Designing an antibody against a cyclophilin TM1367-like protein

A tryptophan on a strand of the target offers its broad aromatic ring to an approaching antibody, amid loops bearing prolines and charged side chains. The target is a cyclophilin TM1367-like domain-containing protein from Chloroflexota, and the binder is an antibody Fv. All structures and binding effects here are inferred by computation, not observed.

Target sequence: MNQHKIKIKIGKIEIQGNMNGCETSIKLLDLLPIIAKVNTWGHEIYFPVGLGKEVEPNSSDIVESGSLAYWPPGDAFCIFYGKTPASTSTEIRAASPVTLLGNVLGDETVFKDVSSGEEITLERSS

Starting Fv: VH: QVQLVQSGSEVKKPGASVTVSCKASGYTFTDWYMHWVRQAPGQGLEWIGWISPSSGDTNYGQKFEDRVSMTRETSISTAYMELRSLRSDDTAVYYCLTVILDYDYWSTYWGQGTLVTVSS VL: DIQMTQSPSTLSASVGDRVTITCRASQTVDDDLAWYQQKPGKAPNILIYKATNLANGVPARFSGGGSGTEFTLTISGLQPDDFATYYCQQSFDLPWTFGQGTKVEIK

Modelled complex:
Amino acid sequence: MNQHKIKIKIGKIEIQGNMNGCETSIKLLDLLPIIAKVNTWGHEIYFPVGLGKEVEPNSSDIVESGSLAYWPPGDAFCIFYGKTPASTSTEIRAASPVTLLGNVLGDETVFKDVSSGEEITLERSS
Amino acid sequence: QVQLVQSGSEVKKPGASVTVSCKASGYTFTDWYMHWVRQAPGQGLEWIGWISPSSGDTNYGQKFEDRVSMTRETSISTAYMELRSLRSDDTAVYYCLTVILDYDYWSTYWGQGTLVTVSS
Amino acid sequence: DIQMTQSPSTLSASVGDRVTITCRASQTVDDDLAWYQQKPGKAPNILIYKATNLANGVPARFSGGGSGTEFTLTISGLQPDDFATYYCQQSFDLPWTFGQGTKVEIK
């Protein structure tokens, strides 16, 4: 289950992520590489990925810093690196339920300087 | 078309409670947080809190935490906000609103507002 | 809480004028800044989201600028329909907070 690694590249940032091997994460891995322009929402970046399907019932409003997730309303891959506009003092929250796909490996706060409209590349790690 | 329709105006005495309803249509009600905001006469806007229609989870502004309850009924796509122990400075127009990703752009939709007047 | 300060509080202008409203945040809100227009007796309507993006159906004479702590709303070629009150709002952190409003009046 720990063999699904991805590389996330945006600007000067290059960092790895681990995908958990759930059905949605496997389908996303089959679409890689993906190049897209990011959107920001608090300490979250997201971008559309083209899965085009309803997501499994294991969705959650609550995530952790460093979470990778799929967000059905935007058909989007999400990277959480801190609090969002929906977060409470004790919880990091997505805009609506997401499917957890994995986590960033390393310091996710590197994404703090990312602006909307920057180009991100998502690819399998070799 | 996205539409938020609120219940009618209310006149209340100090110490009473009020419940404002907000019926949503034109989008998937459970996909988006519902926020509540108020505006006192001649004043700016003040955020009260949100509810997740999918989970029923809530988050309230600290000022309101001990007096407000937000609920929803998903079968009729309706959110509710109750404000208890009313006082004269709670006189305001109360709005529900939601922020939705509509294709490639974010949109904010507001209810028409509900005037709550608190007077002796 | 993040304080949002608008200036000016009131602005007198004529049809055809270019007007600029400024909004300052007490700490960075990145680009999580919206502008709303409100007419008497009506709910606010969104004009600008994410600091610079024109909301759907909003006339091109409206534009947003800035990031971080300093933001502007500009109306180029003011029209009769534009005499209203304008609010900025940050969505970077809870509680959401609004500027006090700027009333744009006929000169």

Numbering runs sequentially along each chain, not by an antibody scheme. Each design is made from, and compared with, the best so far, called the template.

1. Does predicted binding get worse or better with light-chain S91D? Most likely neither. Serine and aspartate both just graze target Pro85, so the new charge finds no partner. Heavy-chain Asp31 loses its packing against target Pro73 at no evident cost. The template stays.

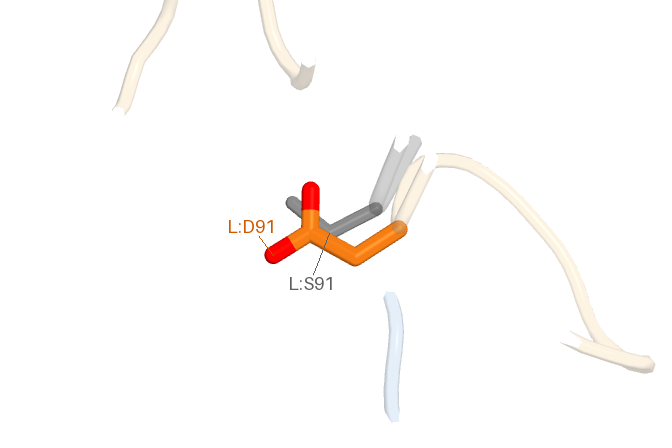
Light-chain S91D, with the old side chain gray and the new one orange; target residues, blue in close-ups, are too distant to be drawn here. Throughout, dashed lines are the polar contacts of just the one model drawn; the text counts only contacts that most of the models share.

2. How would light-chain D31I/L94K change engagement with the target? It greatly weakens predicted engagement. In the template, light-chain Asp31 brushes target Thr40, and light-chain Leu94 skims target Pro85, Ala86 and Ser87. Lysine may suit that uncharged loop poorly, but the design cannot be placed reliably, and neither change can be blamed alone.

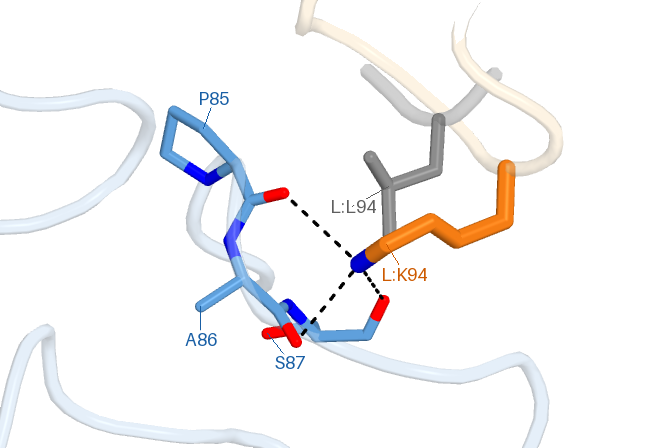
Light-chain L94K beside target Pro85, Ala86 and Ser87.

3. Does light-chain D32Q hurt or help binding? It is predicted to help. Aspartate hardly reaches target Gly42, whereas glutamine rests against both Gly42 and Pro85. A neutral amide probably suits these residues better than a charge does. Light-chain Lys50 also gains a hydrogen bond to target Ser116. This design becomes the template.

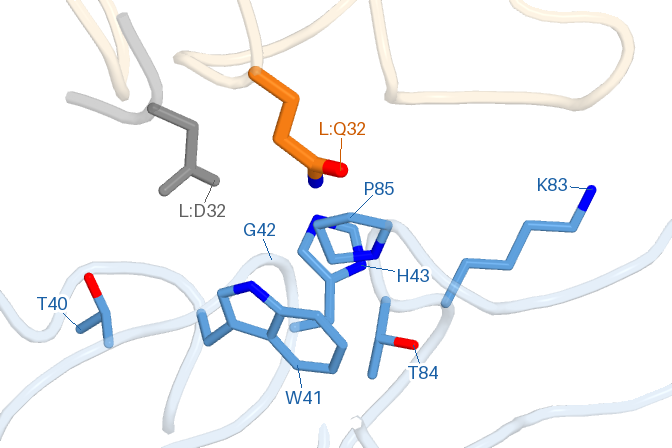
Light-chain D32Q among target residues including Trp41, Gly42, His43 and Pro85.

4. Weaker or stronger: the binder with heavy-chain S52N/light-chain D30R? Much weaker, by prediction. Heavy-chain Ser52 hydrogen-bonds to target Asp61 in the template, and light-chain Asp30 to target His43. Larger side chains could disrupt either bond, but no dependable arrangement emerges to show which change matters.

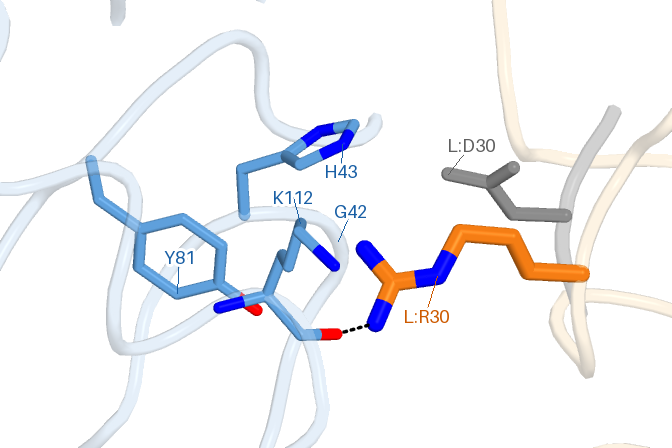
Light-chain D30R with target Gly42, His43, Tyr81 and Lys112.

5. Is binding expected to get worse or better with heavy-chain Y33G? Far worse, most likely. The tyrosine lies against target Ala86 and Ala95 and hydrogen-bonds to Arg93 and the backbone of Ala94. Glycine has no side chain for either job, which probably explains why the modelled antibody finds no convincing position.

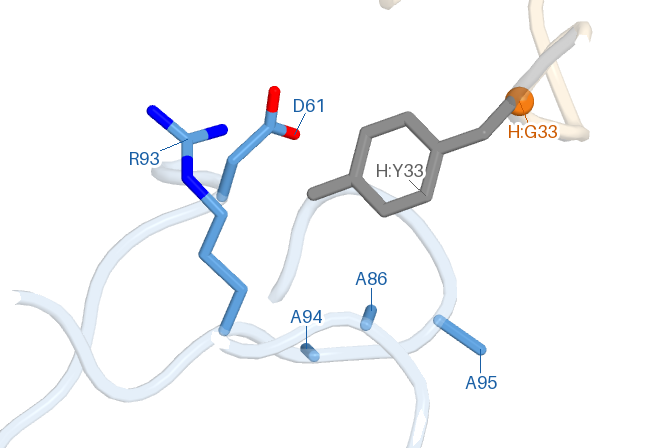
Heavy-chain Y33G, laid onto the template's pose, with target Asp61, Ala86, Arg93, Ala94 and Ala95.

6. What would light-chain F92Y do to engagement? It leaves predicted engagement about unchanged. Phenylalanine sits at the fringe of target His43, Lys83 and Thr84. Tyrosine bonds to target Lys83 through its own backbone, so the added hydroxyl seems to contribute little. The change is not kept.

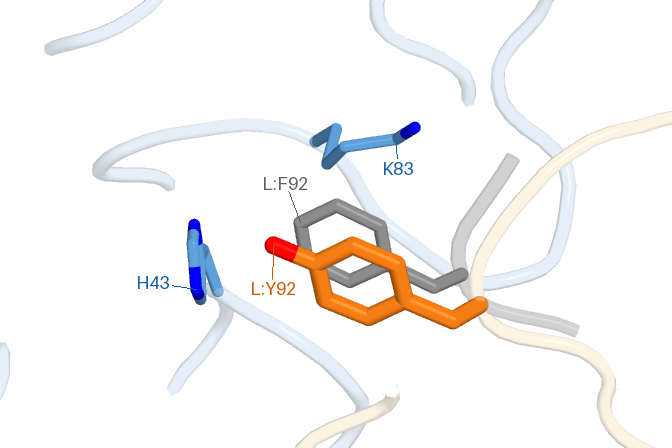
Light-chain F92Y near target His43 and Lys83.

7. Does heavy-chain W32F hurt or help? It helps predicted binding greatly. Tryptophan packs against target Trp71 and Pro73, while phenylalanine keeps only Trp71. Heavy-chain Asp31 now meets Pro73, and heavy-chain Tyr33 gains packing and a hydrogen bond with target Asp61, though its bond to target Ala94 is among the contacts lost. The smaller ring may let the loop settle more favorably. This is the new template.

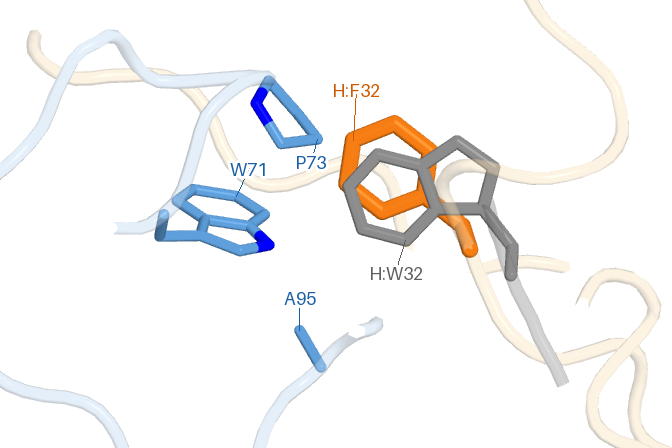
Heavy-chain W32F with target Trp71, Pro73 and Ala95.

8. Is the binder weaker or stronger with heavy-chain D104P/W106F? Stronger, as computed. Heavy-chain Asp104 has no lasting contact, whereas the proline's backbone hydrogen-bonds to target Asn39, replacing a bond from heavy-chain Tyr103. Heavy-chain Phe106 keeps the packing against target Trp41 but lacks tryptophan's hydrogen bond to target Tyr46, against which heavy-chain Leu101 and Tyr103 now rest. Proline may steady the loop, though the two effects cannot be separated. Both changes join the template.

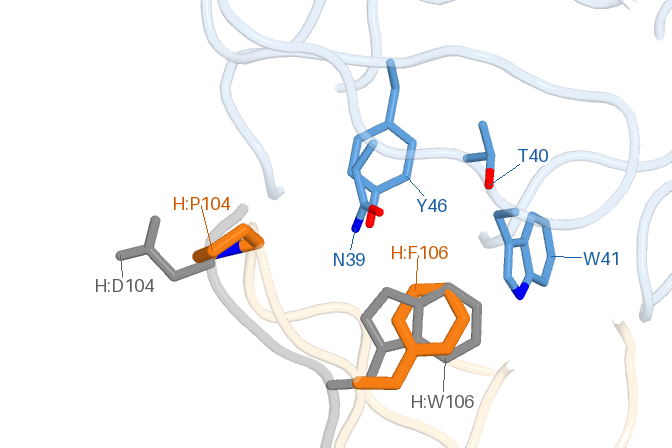
Heavy-chain D104P/W106F with target Asn39, Thr40, Trp41 and Tyr46.

9. Does modelled binding get worse or better with light-chain Q32N? Most likely neither. Glutamine presses on target Gly42, and the shorter asparagine only brushes Gly42 and Pro85. A neutral amide may therefore matter more here than reach. The template keeps glutamine.

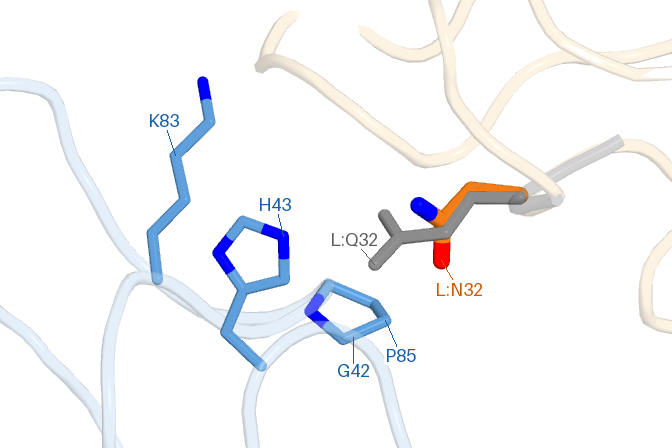
Light-chain Q32N with target Gly42, His43, Lys83 and Pro85.

10. How would heavy-chain D102K/light-chain Q32L alter engagement? It sharply weakens computed engagement. Heavy-chain position 102 makes no consistent contact either way, and leucine meets target Gly42 as glutamine does, so local contacts do not explain the drop. Elsewhere, heavy-chain Tyr33, Trp50 and Leu101 lose contacts with target Asp61, Ala86 and Tyr46, respectively. Either change could be responsible.

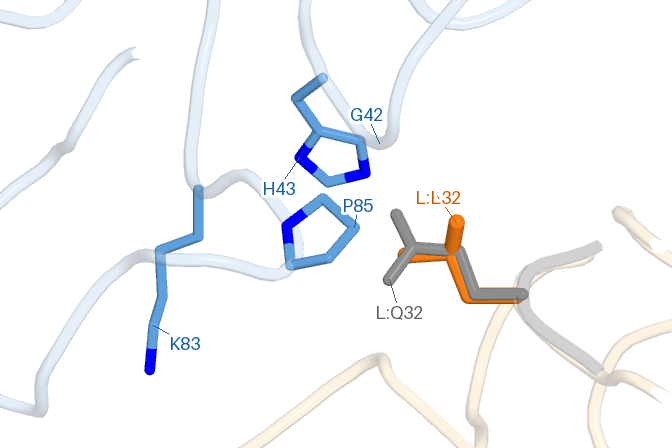
Light-chain Q32L with target Gly42, His43, Lys83 and Pro85.

11. Does heavy-chain F106E/light-chain A55E hurt or help binding? Neither, the prediction suggests. Glutamate gives up most of phenylalanine's contact with target Trp41, and light-chain position 55 stays out of the interface. Heavy-chain Tyr103 picks up target Phe47, perhaps in compensation. The lost ring appears dispensable in this pairing, but the template stands.

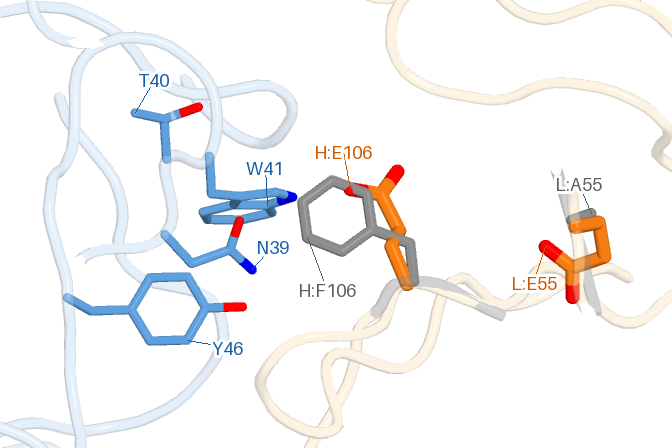
Heavy-chain F106E/light-chain A55E with target Asn39, Thr40, Trp41 and Tyr46.

12. Weaker or stronger: the binder with heavy-chain F32L? It is expected to be far weaker. Leucine loses phenylalanine's packing against target Trp71 and merely skims Ala95 and Ser96, while light-chain Leu94 comes off target Thr88. Being hydrophobic seems insufficient here: a flat ring probably fits the target's tryptophan better than a branched chain.

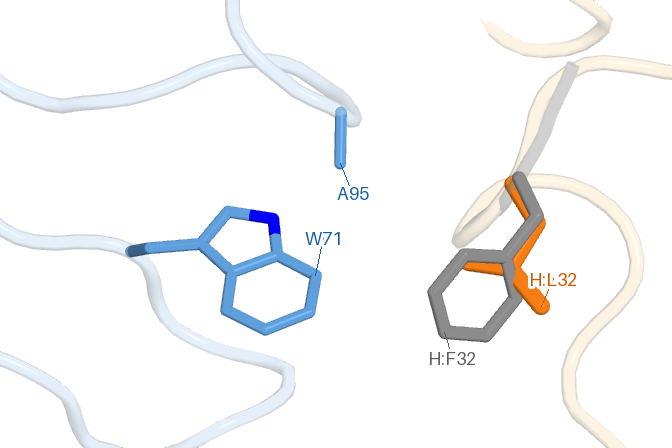
Heavy-chain F32L with target Trp71 and Ala95.

13. Is binding predicted to get worse or better with heavy-chain D57S/light-chain D31N? Most likely neither. Heavy-chain Asp57 forms a salt bridge with target Arg93 but also lies near the negative target Asp61. Serine removes attraction and repulsion together, and these may cancel. The light-chain change loses only a glancing contact with target Thr40. Neither is kept.

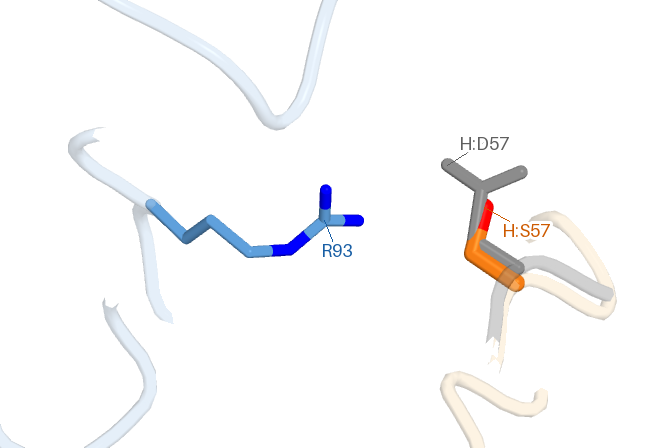
Heavy-chain D57S beside target Arg93.

14. How would light-chain S91T affect engagement? It leaves modelled engagement much the same. Threonine adds a methyl group yet, like serine and aspartate, scarcely reaches target Pro85. The position seems peripheral, and the template keeps serine.

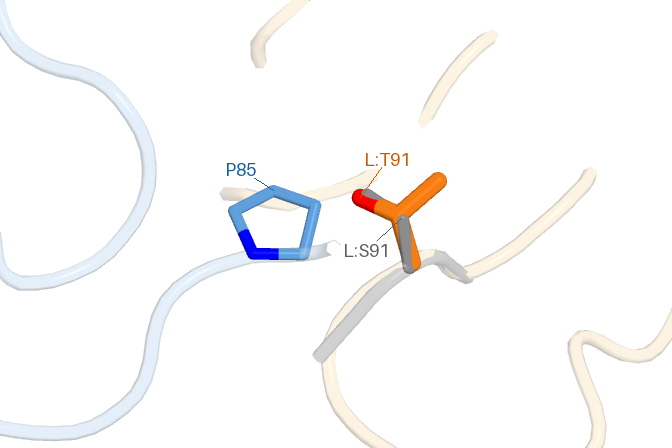
Light-chain S91T beside target Pro85.

15. Does heavy-chain F32L/Y105T hurt or help? It hurts predicted binding badly. Leucine again loses the packing against target Trp71. At heavy-chain position 105, tyrosine grazes target Asn39, and threonine grazes Asn39 and Tyr46. Since F32L alone causes a large drop, it is the likely cause, and Y105T does not rescue it.

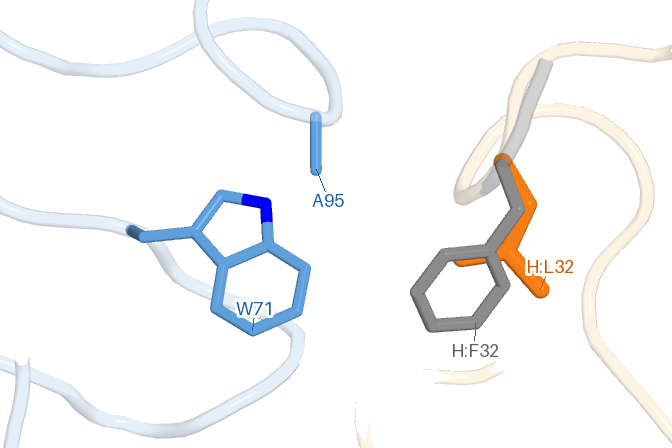
Heavy-chain F32L, one of the paired changes, with target Trp71 and Ala95.

16. Weaker or stronger: the binder with heavy-chain L101T? Far weaker, as modelled. Leucine spans target Trp41, Tyr46 and Trp71, whereas threonine reaches only Trp71 and is probably too short and polar for this aromatic patch. Hydrogen bonds from heavy-chain Trp50 to target Ala86 and from light-chain Lys50 to the side chain of target Thr40 also disappear.

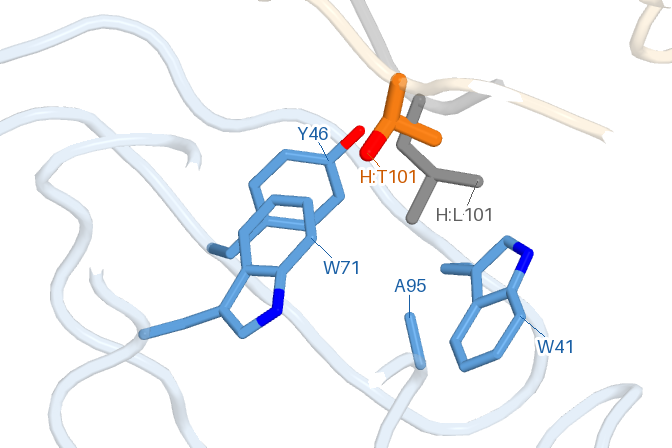
Heavy-chain L101T with target Trp41, Tyr46, Trp71 and Ala95.

The best overall is design 8, which carries heavy-chain W32F/D104P/W106F and light-chain D32Q. It is predicted to bind far better than the starting Fv, and its interface is modelled with confidence.

Final Fv: VH: QVQLVQSGSEVKKPGASVTVSCKASGYTFTDFYMHWVRQAPGQGLEWIGWISPSSGDTNYGQKFEDRVSMTRETSISTAYMELRSLRSDDTAVYYCLTVILDYPYFSTYWGQGTLVTVSS VL: DIQMTQSPSTLSASVGDRVTITCRASQTVDDQLAWYQQKPGKAPNILIYKATNLANGVPARFSGGGSGTEFTLTISGLQPDDFATYYCQQSFDLPWTFGQGTKVEIK

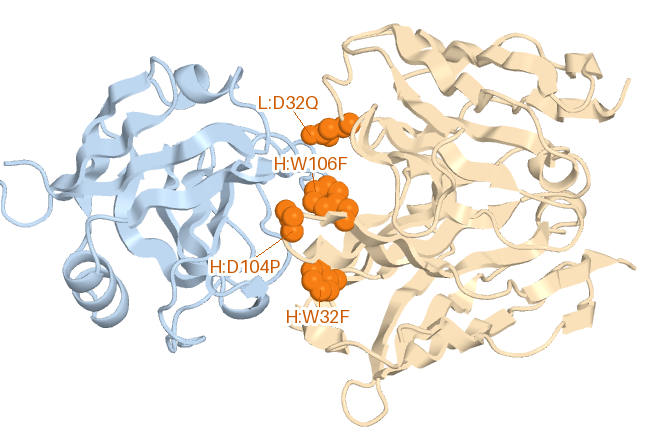
The whole final complex, with the target pale blue, the binder pale orange and the side chains that differ from the start as orange spheres.

What does this target want from a binder? The predictions favor close hydrophobic packing on its aromatic patch: phenylalanine at heavy-chain position 32 against target Trp71, and leucine at heavy-chain 101 across target Trp41, Tyr46 and Trp71. They also favor heavy-chain Tyr33, which combines packing with hydrogen bonds to target Asp61 and Arg93, and a neutral amide at light-chain 32 beside target Gly42. Heavy-chain Pro104 and Phe106 are favored as a pair near target Asn39 and Trp41, although that ring appears replaceable.

Light-chain positions 91 and 92 and heavy-chain 57 tolerate the changes tried without gain. The predictions argue against leucine or a return to tryptophan at heavy-chain 32, glycine at heavy-chain 33 and threonine at heavy-chain 101. They also disfavor every design that adds lysine or arginine, but each carries a second change, so positive charge remains only a suspect.